# Designing a nanobody against a DUF3572 domain-containing protein

The target was a DUF3572 domain-containing protein from a Hyphomicrobiales bacterium, or possibly one domain of it.

Target sequence: MKVVNRLKVPRTKSGLNFQEAETVGAAGFSFLASEPEYFSRFASITGIDLSDVAETAGTREFLGGVLEYLMNDESLLLSFCQNNNFQPASVRSAQLILSGNNSEH

Starting nanobody, numbered sequentially along the chain: QVQLQESGGGLVQPGGSLRLSCAASGTTFNLPLMGWYRQAPGKERELVASILNGGYINYAESVEGRFTISRDNVKNTLYLQMNSLKPEDTAMYYCRDFIYDSWGQGTQVTVSS

Structure prediction before any mutation:
Amino acid sequence: MKVVNRLKVPRTKSGLNFQEAETVGAAGFSFLASEPEYFSRFASITGIDLSDVAETAGTREFLGGVLEYLMNDESLLLSFCQNNNFQPASVRSAQLILSGNNSEH
Amino acid sequence: QVQLQESGGGLVQPGGSLRLSCAASGTTFNLPLMGWYRQAPGKERELVASILNGGYINYAESVEGRFTISRDNVKNTLYLQMNSLKPEDTAMYYCRDFIYDSWGQGTQVTVSS
């Protein structure tokens, strides 16, 4: 399996930036949304209505929630990481960046 | 950065049909949520329809039953089939990616006899 260069996340600096974290979050959402069973379970557990997704899907809170959900299921997380050539540590870093922005309010 | 390009607009008589296309580029995964908006002169831009990459769909009440949103995840292309067109459907139609908040340039639809 080739490394997927499409989500070039820098590893030489002191961490991911917000754009990189948002991209990891967007890939996570795409992974959940591509499989009806995955998305149905995610929506049920988080209480998200499909009409609300259109208004919230680009927010850092939503994308952070997607990654947090994936991280709570090791098998699902590993599938996501394999499909997108991420390391689980990169997913954790992205989730922290997306959620850490809320502490400044 | 995501780029969106609409096509398929034009002039059509009431009761006619048009199919809009929106080609997406600049991403390596299927955009999870995309949609069509429209803006008539002097009005606010309004959501027409949205679709998840797995196929869940929402429609505005004004178009339900007449319009069909779909997507081709292999071609990374979003479609809007518009049937039974009315003069009230006259607007600039925009493709949107909800994640990166990317918009196309728009394609004009004019329904007039």
């Amino acid at each position: 399996m080739k490394v997927v260069n499409r989500l070039k996340v820098p590893r030489t600096k002191s961490g991911l930036n917000f754009q990189e974290a948002e991209t990891v979050g967007a890939a996570g959402f795409s992974f959940l949304a591509s499989e009806p069973e995955y998305f149905s379970r995610f929506a049920s557990i988080t209480g998200i209505d499909l009409s609300d997704v259109a208004e919230t899907a680009g927010t850092r809170e939503f994308l952070g929630g997607v990654l947090e959900y994936l991280m709570n299921d090791e098998s699902l997380l590993l599938s996501f990481c394999q499909n997108n050539n991420f390391q689980p540590a990169s997913v954790r870093s992205a989730q922290l960046i997306l959620s850490g922005n809320n502490s400044e309010h | 950065q995501v780029q969106l390009q609409e096509s398929g607009g034009g002039l059509v008589q009431p009761g006619g049909s048009l199919r809009l296309s929106c080609a997406a580029s600049g991403t390596t995964f299927n955009l999870p949520l995309m949609g069509w908006y429209r803006q008539a002169p002097g009005k606010e831009r309004e959501l027409v329809a949205s679709i998840l990459n797995g196929g869940y769909i929402n429609y505005a009440e004004s178009v339900e039953g007449r319009f069909t949103i779909s997507r081709d995840n292999v071609k990374n292309t979003l479609y809007l089939q518009m049937n039974s067109l009315k003069p009230e459907d006259t607007a600039m139609y925009y493709c949107r990616d909800f994640i990166y908040d990317s918009w196309g340039q728009g394609t004009q639809v004019t329904v007039s006899s």

Every structure and every effect on binding described here was computed rather than measured.

## Variant 1: Tyr56Gln

In CDR2 of the binder, Tyr56 lay against the target's Phe39 and Leu50 and formed a hydrogen bond with its Ser40. With glutamine in its place, the nanobody was a better predicted binder, and it became the parent for further changes.

Gln56 gave up those contacts and rested on target Pro36, while binder Leu52 and Asn58 gained contact with target Leu50. Removing the bulky ring may have let its neighbours settle closer.

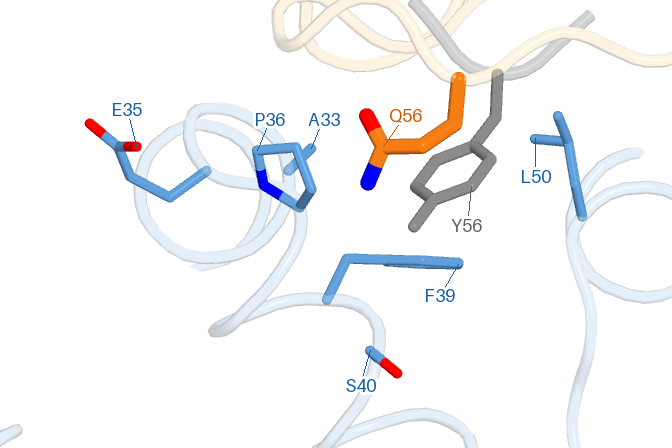
Tyr56Gln near target Pro36, Phe39, Ser40 and Leu50, with the old side chain in gray, the new one in orange and target residues in blue. These views use one predicted model apiece and draw its polar contacts as dashes; the text goes by what most predictions agree on, which may be fewer bonds.

## Variant 2: Phe29Tyr, Ile57Met and Asp101Tyr

The binder's Phe29, in CDR1, lay along a target helix at Ala26, Ala27 and Ser30. Ile57 only grazed target Leu50, and Asp101 had no steady partner. The variant was predicted to bind more weakly and was set aside.

Tyr29 kept only Ala26, and Met57 remained marginal. Tyr101 formed a hydrogen bond to the backbone of target Gly58. A hydroxyl group may suit the alanine-rich surface poorly, although the three changes could not be judged separately.

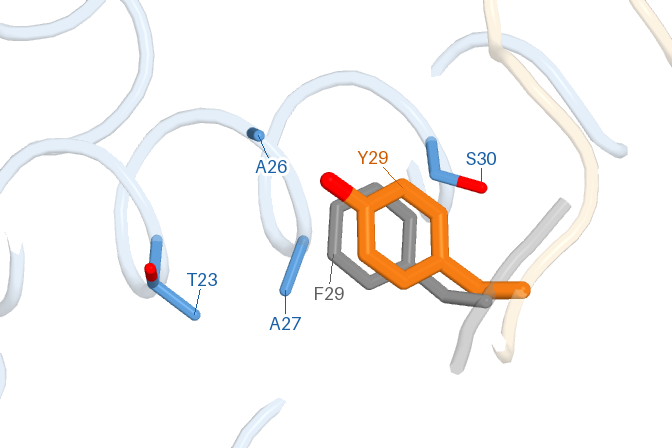
Phe29Tyr beside target Thr23, Ala26, Ala27 and Ser30.

## Variant 3: Ile99Val and Tyr100Phe

In CDR3, Ile99 touched the target's Phe29 and Ala57, while Tyr100 brushed its Thr23 and Ala26. Trimming both side chains gave a better predicted binder, which became the new parent.

Val99 contacted target Ala26, Phe29 and Leu63, and Phe100 settled on Ala26. Binder Leu33 also reached target Phe29. Losing a methyl group and a hydroxyl group plausibly allowed a closer nonpolar fit, but neither change was tested alone.

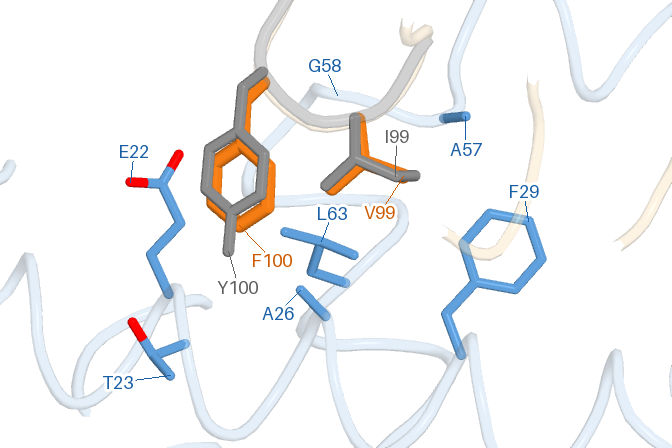
Ile99Val and Tyr100Phe near target Thr23, Ala26, Phe29, Ala57 and Leu63.

## Variant 4: Asn30His, Pro32Ile and Phe100Asn

Binder Asn30 made a backbone hydrogen bond to target Ser30. Pro32 sat on the target's Phe29 and Ser30, and Phe100 covered its Ala26. The variant was predicted to bind far more weakly, so the parent was kept.

No reliable bound structure emerged. Losing the rigid proline, or putting a polar amide in place of a nonpolar ring, could have contributed, but there were no contacts from which to tell.

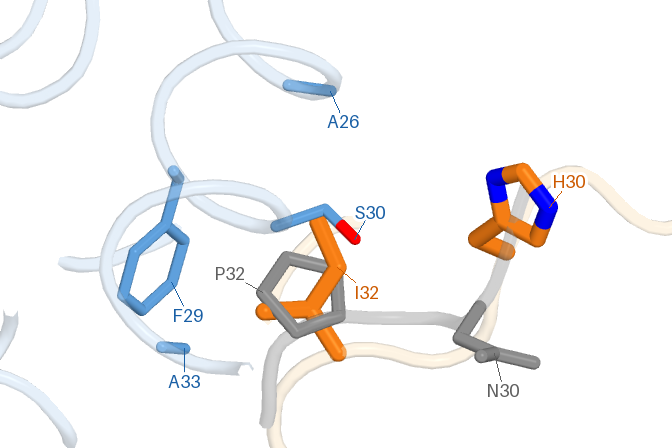
Pro32Ile and Asn30His near target Ala26, Phe29, Ser30 and Ala33.

## Variant 5: Leu33Phe, Gly54Thr and Gln56Ile

Leu33 of CDR1 occupied a hydrophobic patch formed by target Phe29, Val53 and Ala54. In CDR2, Gly54 made a backbone-to-backbone hydrogen bond with target Ala33, and Gln56 now had only glancing contacts. Together the changes produced a much poorer predicted binder, which was discarded.

Phe33 extended to target Ala57, and Thr54 kept the backbone bond while touching Ala33 and Pro36. However, Ile56 found no steady partner, binder Leu52 left target Ala33, and Asn53 lost its hydrogen bonds to target Ser30. The added bulk may have displaced CDR2.

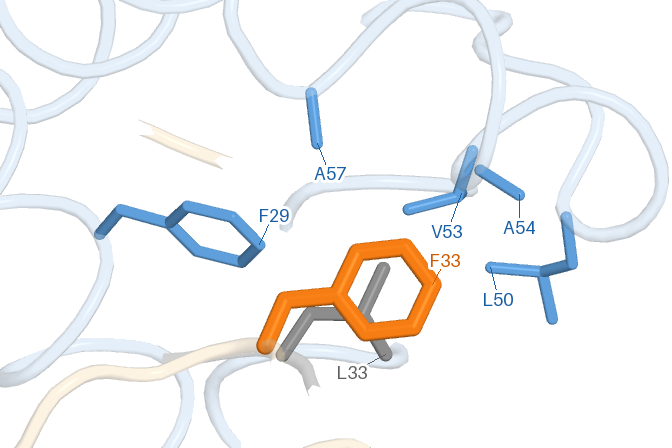
Leu33Phe among target Phe29, Leu50, Val53, Ala54 and Ala57.

## Variant 6: Leu52Ile and Gly55Asp

Leu52 of CDR2 nestled against the target's Phe29, Ala33 and Phe39, whereas Gly55 had no lasting contact. This pair of changes was predicted to weaken binding and was not adopted.

Ile52 retained only Phe39, and Asp55 scarcely reached target Pro36. Binder Asn53 lost its hydrogen bonds to target Ser30 and Ser34. Isoleucine branches closer to the backbone than leucine does, which may have shifted the loop without providing anything in return.

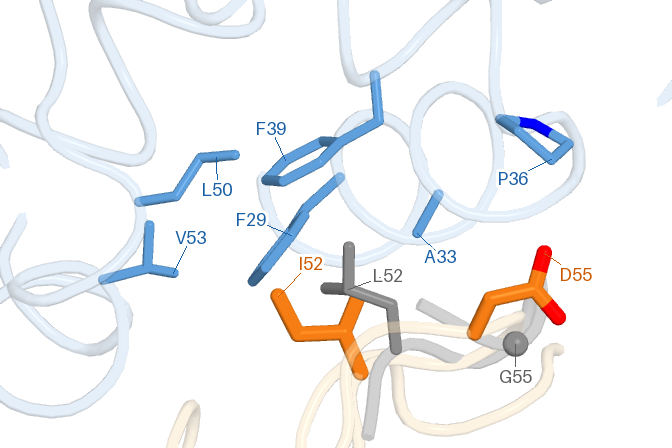
Leu52Ile and Gly55Asp near target Phe29, Ala33, Pro36 and Phe39.

## Variant 7: Leu52Ile

Here the leucine lying against target Phe29, Ala33 and Phe39 was changed on its own. The result was again a poorer predicted binder, and the parent stayed.

Ile52 held Ala33 and Phe39 but missed target Phe29, and Asn53 lost the same hydrogen bonds. The isoleucine was therefore enough to disturb this version of the loop, probably through its shape, since the two residues are similar in size and hydrophobicity.

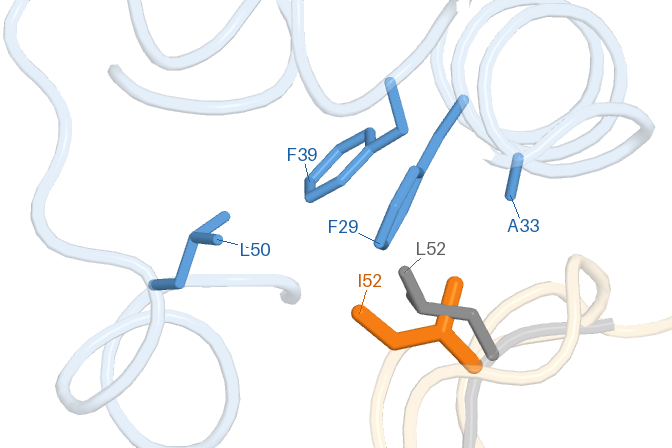
Leu52Ile beside target Phe29, Ala33, Phe39 and Leu50.

## Variant 8: Asn30Leu and Asn58Tyr

Binder Asn30 met target Ser30 through a backbone hydrogen bond, while Asn58 in CDR2 had no steady contact in this parent. The variant was predicted to bind about as tightly as the parent, which was retained.

Leu30 preserved the bond, as is reasonable for an interaction made by the main chain. Tyr58 lay on target Leu50 and Ser51. Either this added contact was worth little or the two changes offset each other.

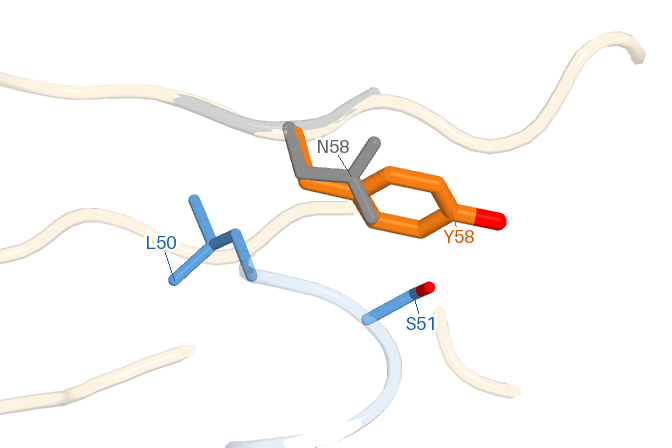
Asn58Tyr next to target Leu50 and Ser51.

## Variant 9: Asn58Ser

The same unengaged asparagine was next shortened to serine. Predicted binding was essentially unchanged, and the change was not kept.

Ser58 only skimmed target Leu50. Together with the tyrosine result, this suggested that binder position 58 was peripheral and tolerated side chains of very different sizes.

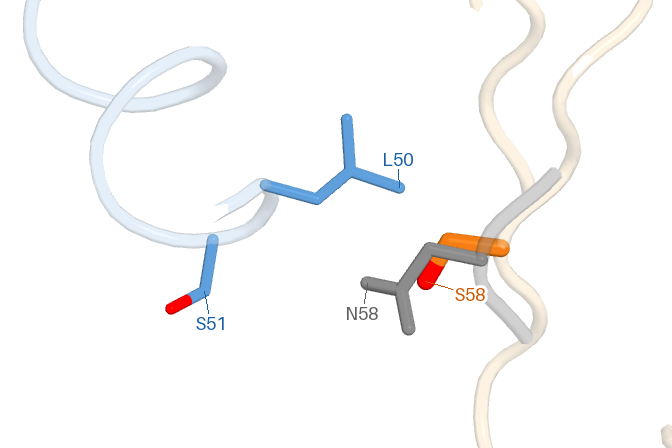
Asn58Ser next to target Leu50 and Ser51.

## Variant 10: Asn53Ser

Asn53 of CDR2 formed hydrogen bonds with target Ser30 and with the backbone at Ser30 and Ser34, and it leaned on Ala33 and Ser34. Serine made the nanobody a poorer predicted binder, so asparagine stayed.

Ser53 bonded only to the backbone of target Ala33. The shorter side chain probably could not match the reach and surface coverage of the amide.

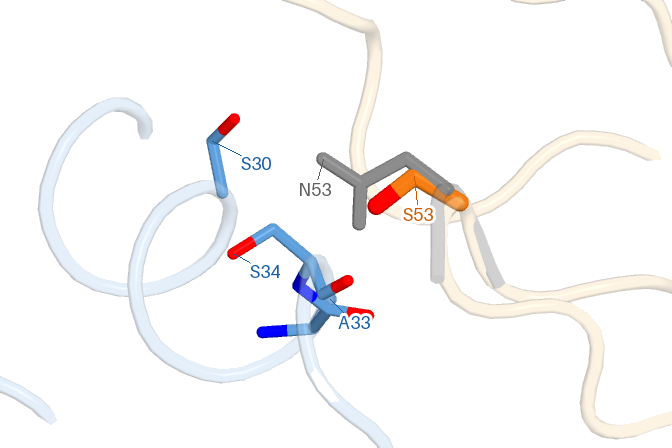
Asn53Ser beside target Ser30, Ala33 and Ser34.

## Variant 11: Pro32Ile, Leu33Pro and Gln56Arg

Binder Pro32 and Leu33 both touched the target's Phe29, with Pro32 also on Ser30 and Leu33 on Val53 and Ala54. Gln56 lay loosely near target Pro36, Phe39 and Leu50. Predicted binding was far weaker, and the variant was dropped.

The complex could not be modelled with confidence. Moving the proline along by one position may have reshaped CDR1 while removing leucine's hydrophobic contacts, though a contribution from the arginine could not be excluded.

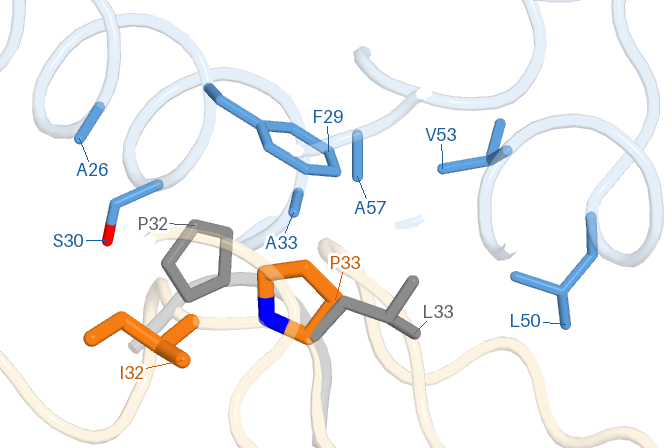
Leu33Pro and Pro32Ile laid onto the parent's pose, near target Phe29, Ser30, Val53 and Ala57.

## Variant 12: Gly54Pro

Binder Gly54 was joined to target Ala33 by a hydrogen bond between their backbones. The proline variant was predicted to bind more weakly and went no further.

Pro54 touched target Ala33 and Pro36, but the bond disappeared, consistent with proline's lack of a backbone NH. Binder Leu52 also lost Ala33, and Asn53 lost its bonds to target Ser30. The rigid ring may have kept the loop from finding an equally good arrangement.

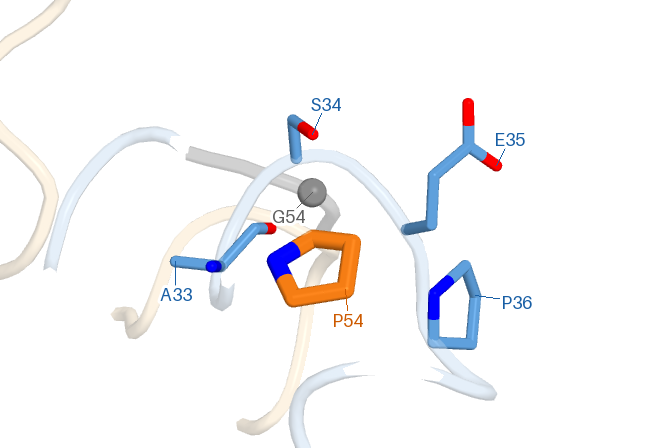
Gly54Pro beside target Ala33, Ser34, Glu35 and Pro36.

## Variant 13: Phe29Met, Arg96Lys and Phe98Tyr

The binder's Phe29 covered target Ala26, Ala27 and Ser30. In CDR3, Phe98 rested on target Ala54, which Arg96 only grazed. This combination was a poorer predicted binder than the parent and was rejected.

Met29 kept the alanines but lost Ser30, and Lys96 had no steady contact. Tyr98 stayed on Ala54 and added a backbone-to-backbone hydrogen bond with target Gly58. As in variant 2, reduced coverage by binder residue 29 was a possible cause, and a new bond to Gly58 did not make up the loss.

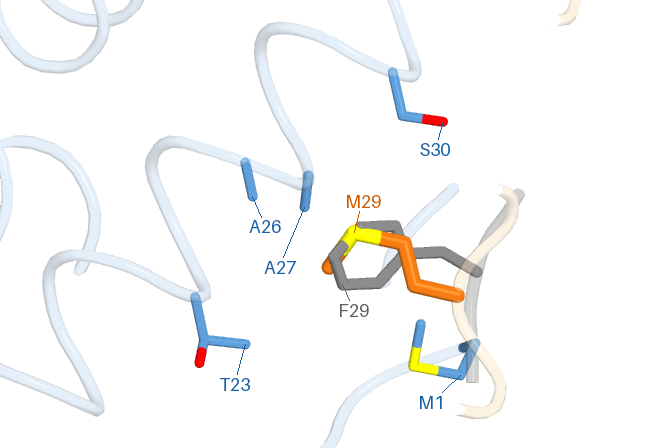
Phe29Met beside target Thr23, Ala26, Ala27 and Ser30.

## Variant 14: Leu52Ile, Gly54Glu and Gly55Asp

In the parent's CDR2, Leu52 contacted target Phe29, Ala33 and Phe39, Gly54 bonded to the Ala33 backbone, and Gly55 had no steady partner. The variant was predicted to bind more tightly and became the parent.

Ile52 now kept all of leucine's partners. Asn53, Glu54 and Asp55 gathered on target Pro36, and Asn53 exchanged its bonds to Ser30 for one to the Ala33 backbone, which residue 54 had released. Binder Phe29 also reached target Thr23.

This sequence differed from variant 6 only by Gly54Glu, so glutamate made the difference in that background, although it was never tested alone. No salt bridge appeared, and a reseating of the loop seemed a likelier explanation than charge pairing.

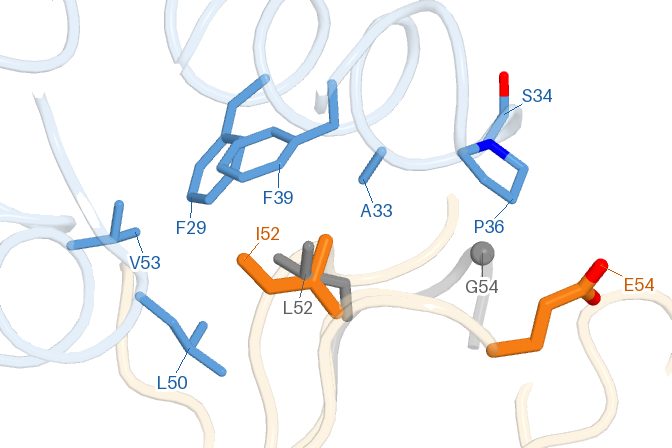
Leu52Ile and Gly54Glu near target Phe29, Ala33, Pro36 and Phe39.

## Variant 15: Pro32Asp, Ile52Gly and Val99Ile

All three binder residues touched the target's Phe29. Pro32 also met its Ser30, and Ile52 its Ala33 and Phe39. The variant was a far poorer predicted binder, leaving the parent in place.

No dependable pose was found. Placing a charge beside the target's aromatic ring and deleting a hydrophobic side chain were both plausible causes. Ile99 seemed less suspect, having been present in the starting design.

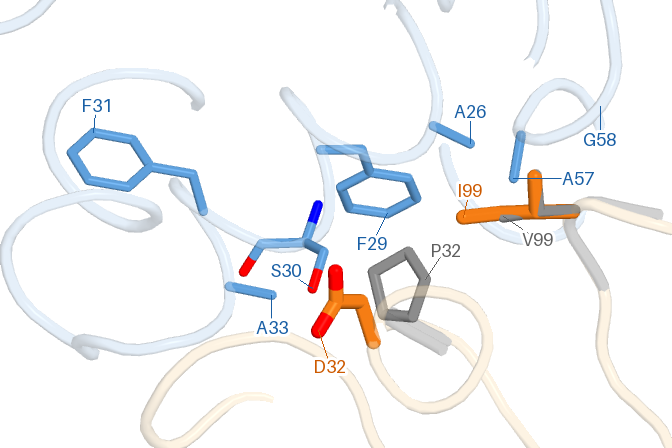
Val99Ile and Pro32Asp near target Ala26, Phe29, Ser30 and Ala57.

## Variant 16: Pro32Ser

The binder proline resting on target Phe29 and Ser30 was now changed alone. With serine, the nanobody was predicted to bind more weakly, and proline was retained.

Ser32 still touched target Phe29 but lost Ser30. Proline probably supplied both a compact nonpolar surface and a restraint on CDR1, a reading consistent with the three earlier variants that had removed it.

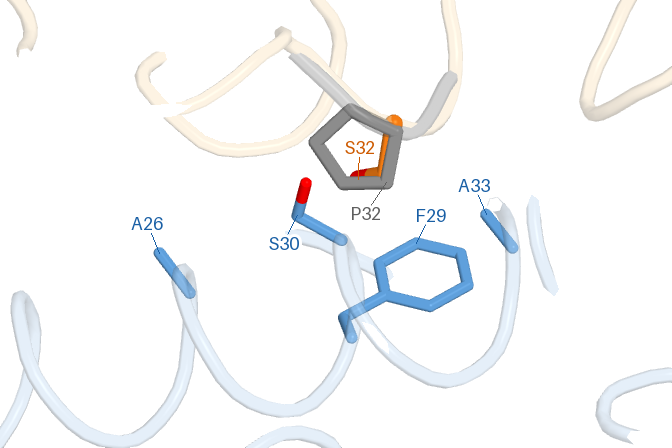
Pro32Ser near target Ala26, Phe29, Ser30 and Ala33.

## Variant 17: Phe29Leu, Ile52Arg and Phe98Val

The binder's Phe29 spanned target Thr23, Ala26, Ala27 and Ser30. Ile52 lay on target Phe29, Ala33 and Phe39, and Phe98 on Ala54. These changes gave a much poorer predicted binder and were not carried forward.

The bound arrangement was too uncertain to assign contacts. Arginine would have brought a charge into a hydrophobic patch just as two aromatic rings were removed, but the individual costs remained unknown.

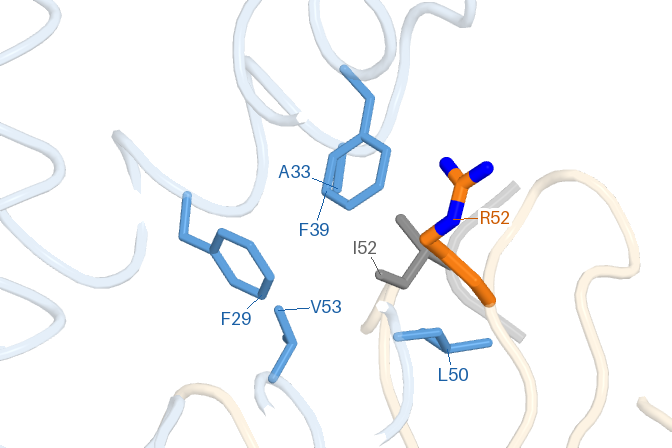
Ile52Arg near target Phe29, Ala33, Phe39, Leu50 and Val53.

## The final design

Variant 14 was the best design overall. It carried Tyr56Gln, Ile99Val, Tyr100Phe, Leu52Ile, Gly54Glu and Gly55Asp. It was predicted to bind far more tightly than the starting nanobody, and its interface was modelled with confidence.

Final sequence: QVQLQESGGGLVQPGGSLRLSCAASGTTFNLPLMGWYRQAPGKERELVASIINEDQINYAESVEGRFTISRDNVKNTLYLQMNSLKPEDTAMYYCRDFVFDSWGQGTQVTVSS

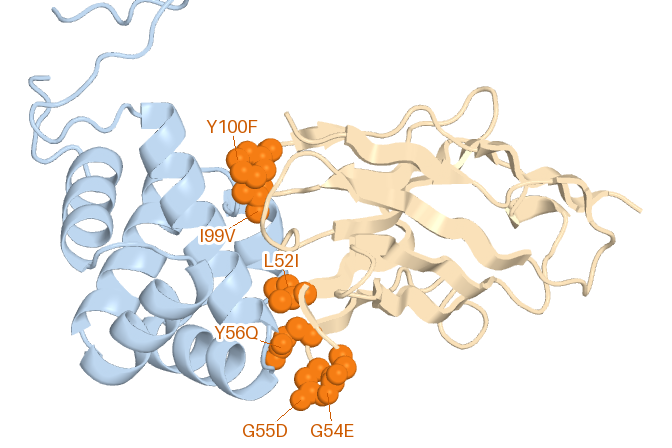
The final complex, with the target in pale blue, the binder in pale orange and the side chains that differ from the start as orange spheres.

## What the target wants from a binder

The predictions favored close nonpolar packing around the target's Phe29, supplied by binder Pro32, Leu33, Ile52 and Val99. Of these, proline had direct support from a single change. Phenylalanines at binder positions 29, 98 and 100 covered the small helical side chains nearby, notably target Ala26, Ala27 and Ala54, although their individual contributions were not isolated.

In CDR2, the predictions favored Asn53 over serine for hydrogen bonding to the target helix, and Gln56 over tyrosine beside target Phe39. Position 52 suited an aliphatic residue whose best shape depended on its neighbours. Leucine did better while Gly54 was present, whereas isoleucine succeeded together with Glu54 and Asp55 on target Pro36. Position 58 offered little to gain.

The predictions argued against replacing binder Pro32 or putting proline at position 54. Less directly, they disfavored replacing binder Phe29 or Leu33 and introducing charge at positions 32 or 52. Added contacts at the margins brought no net predicted benefit in variants that also lost packing in the central patch.